Engineer: The target is an AsnC-like helix-turn-helix protein from Hyphomicrobiales.

Target sequence: MEFRYHPVRVRETREGTRFRIGRLTAIYSGDAEDVSHLVDRTYDYASPRELRWHLAERFAMPVAAVTLSGL

Starting minibinder: MSLIERAIQAMEGMNSEEAKAYARNVLKGKYAPQGGPTDETMFEAYKPFRKFYLEERKKDAEKAKMVFSSFIQVALDLLQ

Analyst: Every structure and binding outcome here is computed, not measured.

Engineer: By your best estimate, does F43Y with F68L strengthen, weaken or preserve binding?

Analyst: Strengthens it, by this prediction. Binder Tyr43, in helix 3, keeps phenylalanine's packing against target Trp53, Ala56, Glu57 and Val63, and adds a hydrogen bond to the Glu57 backbone. In helix 4, binder Leu68 still touches the target's own Tyr43. The new bond may help, but neither substitution is isolated. This mutant becomes the reference, the design to build on.

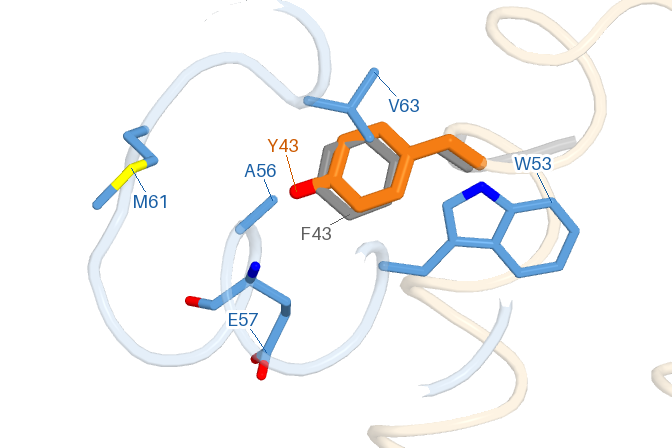
F43Y near target Trp53 and Glu57, with the old side chain gray, the new orange and target residues blue. Each close-up shows one of several predicted models, with close polar atoms joined by dashes; the text counts only contacts that most of the models share.

Engineer: I need a binder at least as good as the reference. Does Q73V clear that bar?

Analyst: Yes, it is predicted to match it. In helix 4, valine loses glutamine's hydrogen bond to target Glu15 but stays in contact, suggesting that bond is dispensable. The reference stays.

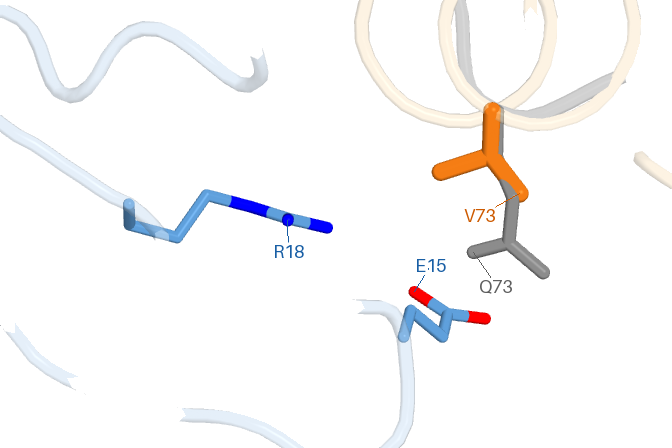
Q73V beside target Glu15 and Arg18.

Engineer: After E17D, I72V and L76D, does the binder attach better?

Analyst: No, less well in the model. Binder Asp76 trades leucine's packing on target Ala46 and Ser47 for a hydrogen bond to Ser47 and a salt bridge with Arg49. However, binder Val72 and Leu79 lose target Trp53, and binder Asp17, in helix 2, approaches the like-charged target Glu15.

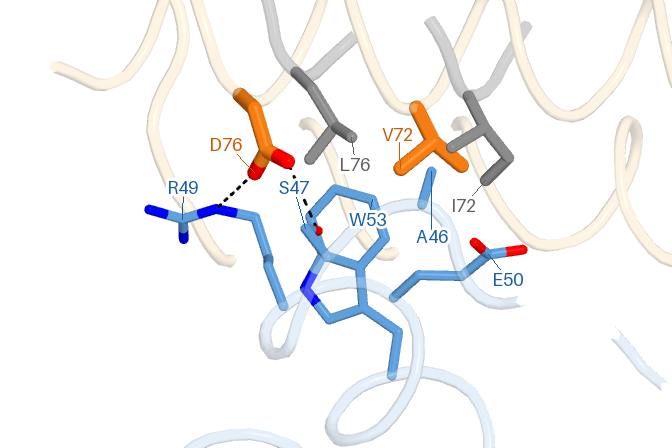
L76D and I72V with target Ser47, Arg49 and Trp53.

Engineer: Pick the word for binding with I72V alone: stronger or weaker?

Analyst: Weaker, as computed. Binder Ile72, in helix 4, touches target Glu50 and Trp53. Valine, a carbon smaller, reaches only Glu50, so contact with the tryptophan probably matters.

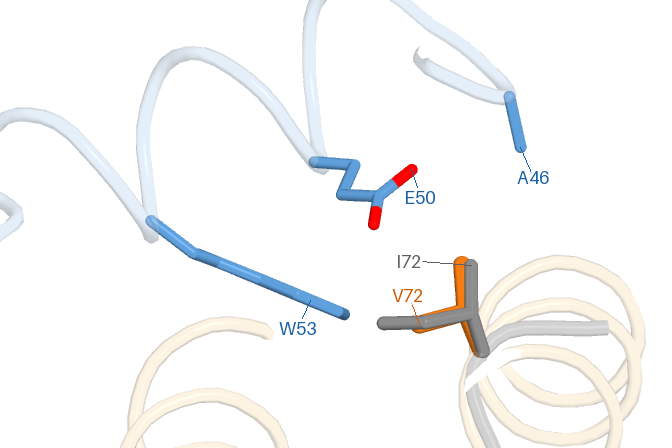
I72V beside target Glu50 and Trp53.

Engineer: If built, would a mutant with A23L, I72V and L76D beat the reference?

Analyst: Probably not; it is predicted to fall short. Binder position 23 makes no lasting target contact either way. Binder Asp76 again engages target Ser47 and Arg49, but binder Val72 again misses Trp53, a likely cost.

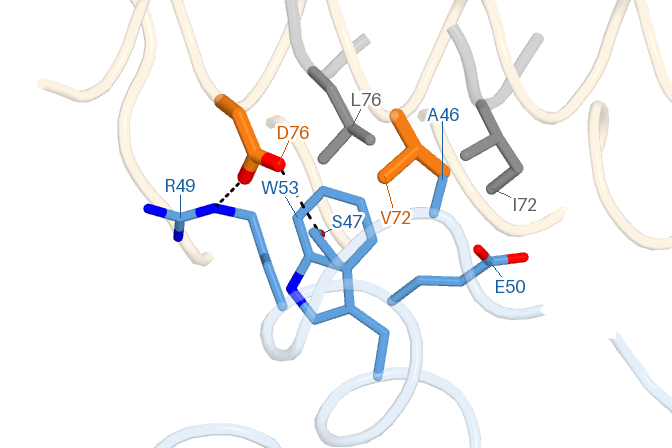
L76D and I72V near target Ala46, Arg49 and Trp53.

Engineer: What is your estimate for E17D, Q73V and L76D: binding strengthened, weakened or preserved?

Analyst: Strengthened, the model says. Binder Asp76 bonds with target Ser47 and Arg49, now with binder Ile72 intact. A carboxylate plausibly suits that hydroxyl and positive charge better than leucine does, although its contribution is not isolated. Binder Val73 and Lys20 rest against target Glu15, with binder Asp17 nearby. All three substitutions enter the reference.

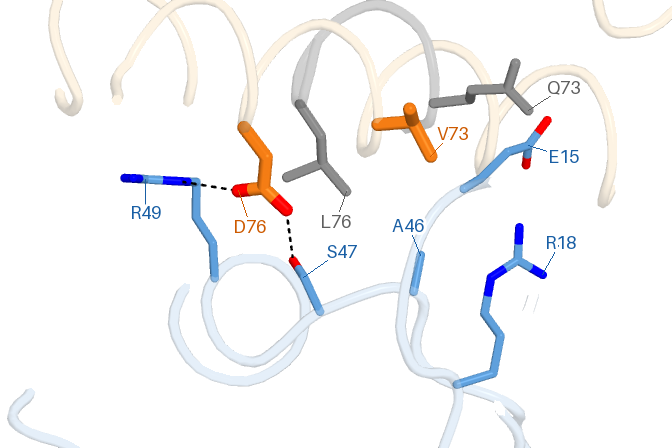
L76D and Q73V with target Glu15, Ser47 and Arg49.

Engineer: Does I72V at least match this new reference?

Analyst: No, it falls short in the prediction. Binder Val72 keeps target Ala46 and Glu50 but loses Trp53, reinforcing the case for isoleucine's reach.

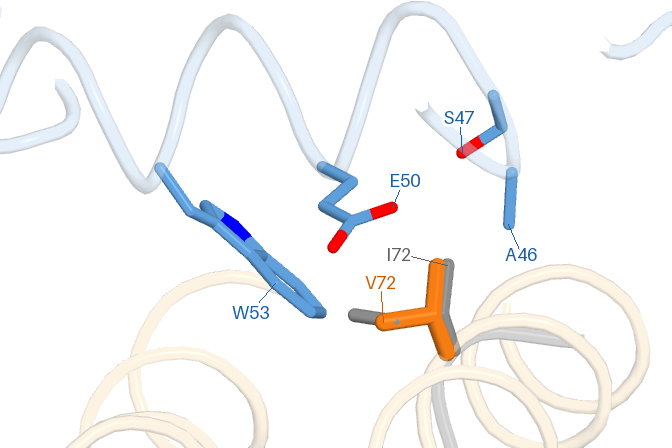
I72V near target Ala46, Glu50 and Trp53.

Engineer: Does the binder attach better after Y46V, K65W and L79E?

Analyst: No, predicted attachment is far worse. In the reference, binder Tyr46 lies against target Trp53 and His54, binder Lys65 hydrogen-bonds to target Tyr43 and Asp44, and binder Leu79 touches target Arg49 and Trp53. The mutant cannot be placed reliably, so its contacts are unknown.

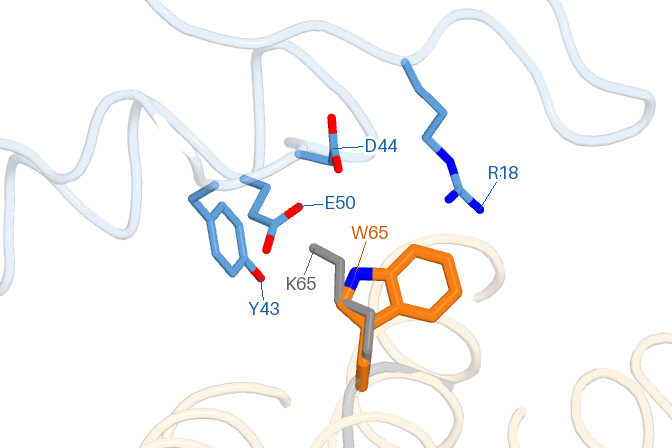
K65W near target Tyr43 and Asp44, with the mutant laid onto the reference's pose.

Engineer: Stronger or weaker with Y46N and S69E?

Analyst: Much weaker, as modelled. Asparagine removes the binder ring that meets target Trp53 and His54, while glutamate adds charge where binder Ser69 has no consistent contact. Losing the ring is a plausible cause, but there is no dependable pose to confirm it.

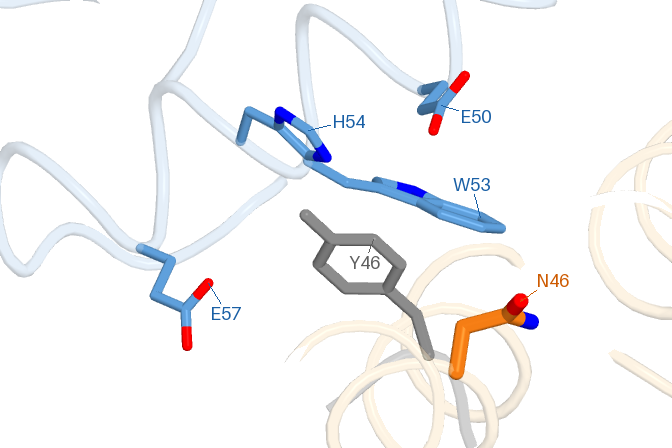
Y46N beside target Trp53 and His54.

Engineer: Would M42L, if built, outdo the reference?

Analyst: Most likely yes, by the prediction. Both side chains sit against target Trp53 from helix 3. Binder Asp39 gains packing on that ring while binder Leu79 loses it. Branched, less flexible leucine may fit better, though the contacts leave the reason open. M42L joins the reference.

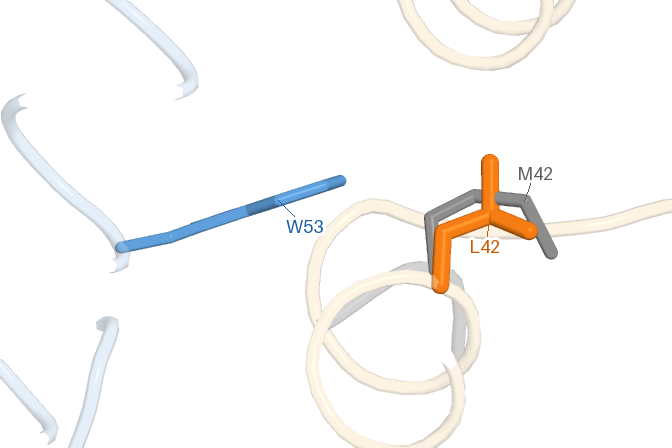
M42L against target Trp53.

Engineer: Do you expect V73D to strengthen, weaken or preserve binding?

Analyst: Preserve it, by this computed estimate. Binder Asp73 gains a salt bridge with target Arg18 but sits near the target's negative Glu15, so attraction and repulsion may cancel. The reference keeps valine.

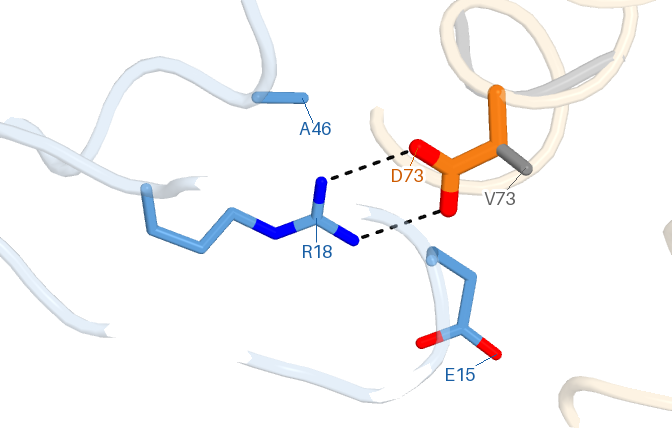
V73D with target Glu15 and Arg18.

Engineer: Is Y43G with Y46F at least as good as the reference?

Analyst: No, it is predicted to fall far short. Binder Gly43 only grazes target Trp53 and Val63, losing Ala56 and the bond to Glu57's backbone. Binder Phe46 retains target Trp53 and His54. Glycine, which also tends to destabilize helices, is the likelier culprit, though not tested alone.

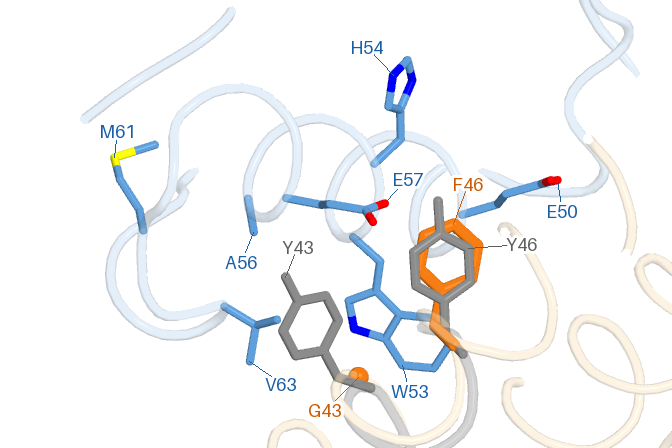
Y46F and Y43G near target Trp53, His54 and Val63.

Engineer: Do Y43F and R57P make it attach better?

Analyst: No, far less well in the model. Binder Phe43 still packs but cannot hydrogen-bond to target Glu57's backbone. Binder Arg57 only brushes target Asp40, yet proline there could distort helix 3; binder Tyr46 also slips off target His54. Either substitution could contribute.

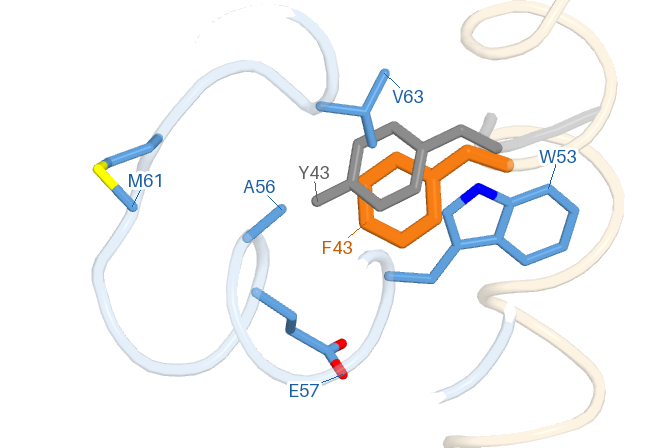
Y43F beside target Trp53 and Glu57.

Engineer: Which word fits Y46H, stronger or weaker?

Analyst: Weaker, by prediction. Binder His46 keeps target Trp53 but loses His54. The smaller, more polar ring apparently covers this patch less well.

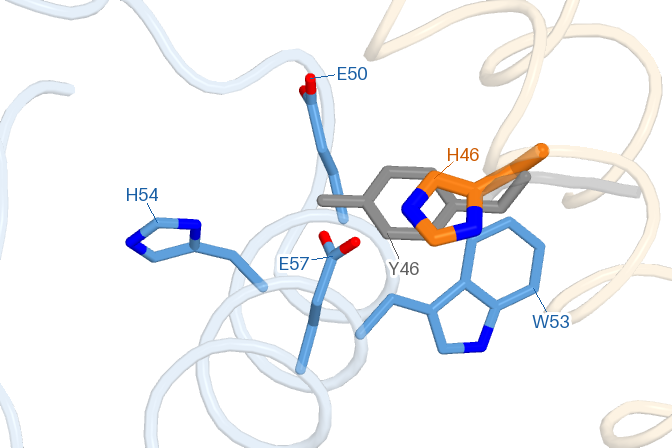
Y46H with target Trp53 and His54.

Engineer: Would a mutant carrying D39S, Y46H and L68F beat the reference?

Analyst: Probably not; it is expected to fall far below. Serine removes the charge that pairs binder Asp39, in helix 3, with target Arg49 and Arg52, possibly compounding the cost of Y46H. Binder Leu68 has only glancing contacts to lose. No trustworthy pose emerges to show the new contacts.

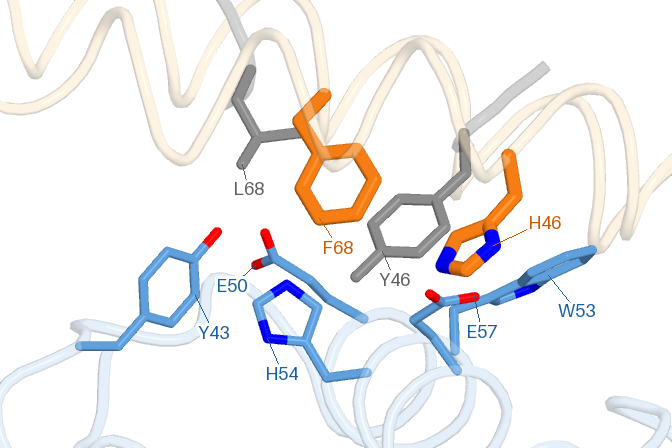
Y46H and L68F near target Tyr43, Trp53 and His54.

Engineer: Do K47R, R50Q and L79R strengthen, weaken or preserve binding?

Analyst: Weaken it greatly, as computed. Binder Arg50 hydrogen-bonds to target His54 and forms a salt bridge with Glu57, which binder Lys47 only skims. Glutamine cannot keep that bridge, and binder Arg79 could repel target Arg49. Both are inferences, since the mutant's placement is uncertain.

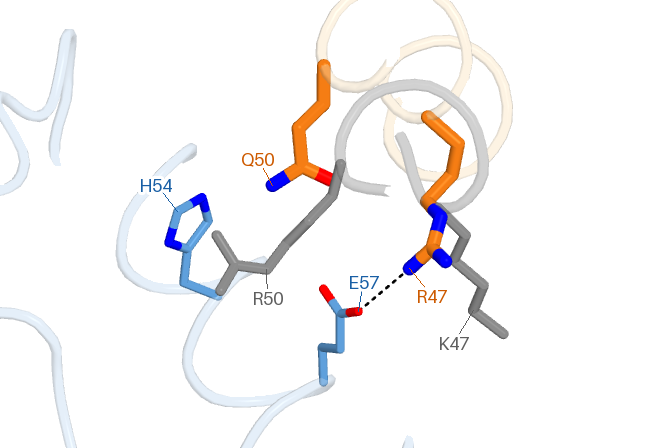
R50Q and K47R beside target His54 and Glu57.

Engineer: Does a mutant with D17E, L68F and F71Y meet the reference's standard?

Analyst: No, its predicted binding falls short. Binder Glu17 keeps a salt bridge with target Arg14 but nears the negative Glu15. Binder Phe68 remains marginal, and binder Tyr71 still meets target Trp53. Binder Tyr46 swaps packing on target His54 for a bond to its backbone. No single cause stands out.

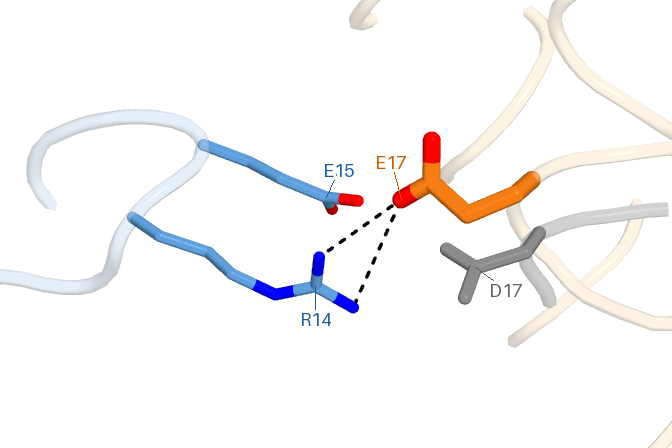
D17E with target Arg14 and Glu15.

Engineer: After D39W, Y46N and D76E, is attachment better?

Analyst: No, it is modelled as far poorer. The binder loses Asp39's charge beside target Arg49 and Arg52, loses its ring beside target His54, and lengthens the acid facing target Ser47. Without a credible pose or separate tests, blame stays unassigned.

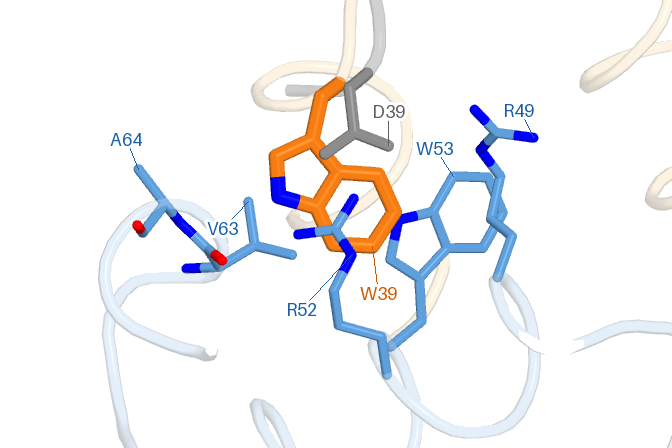
D39W near target Arg49, Arg52 and Trp53, with the mutant laid onto the reference's pose.

Engineer: Which design comes out best?

Analyst: The one carrying E17D, M42L, F43Y, F68L, Q73V and L76D. It is predicted to bind far better than the start, with a confidently modelled interface.

Final sequence: MSLIERAIQAMEGMNSDEAKAYARNVLKGKYAPQGGPTDETLYEAYKPFRKFYLEERKKDAEKAKMVLSSFIVVADDLLQ

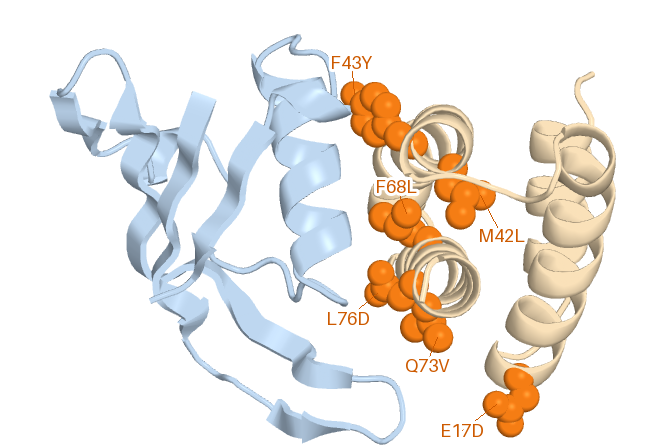
The final complex, with the target pale blue, the binder pale orange and side chains changed from the start as orange spheres.

Engineer: What does this target want from a binder?

Analyst: The predictions favor surrounding target Trp53 with hydrophobic and aromatic side chains: binder Leu42, Tyr43, Tyr46, Phe71, Ile72 and Ala75. Single substitutions support leucine over methionine at 42, tyrosine over histidine at 46, and isoleucine over valine at 72.

Around that core, they favor complementary charges: binder Asp39 facing target Arg49 and Arg52, binder Asp76 facing target Arg49 and Ser47, and binder Arg50 facing target Glu57. That evidence comes from combined substitutions, so it is less certain. Binder position 73 tolerates glutamine, valine or aspartate.

The predictions argue against shrinking the side chains around target Trp53 and, more tentatively, against removing those salt bridges, charging binder position 79, or putting glycine or proline within helix 3.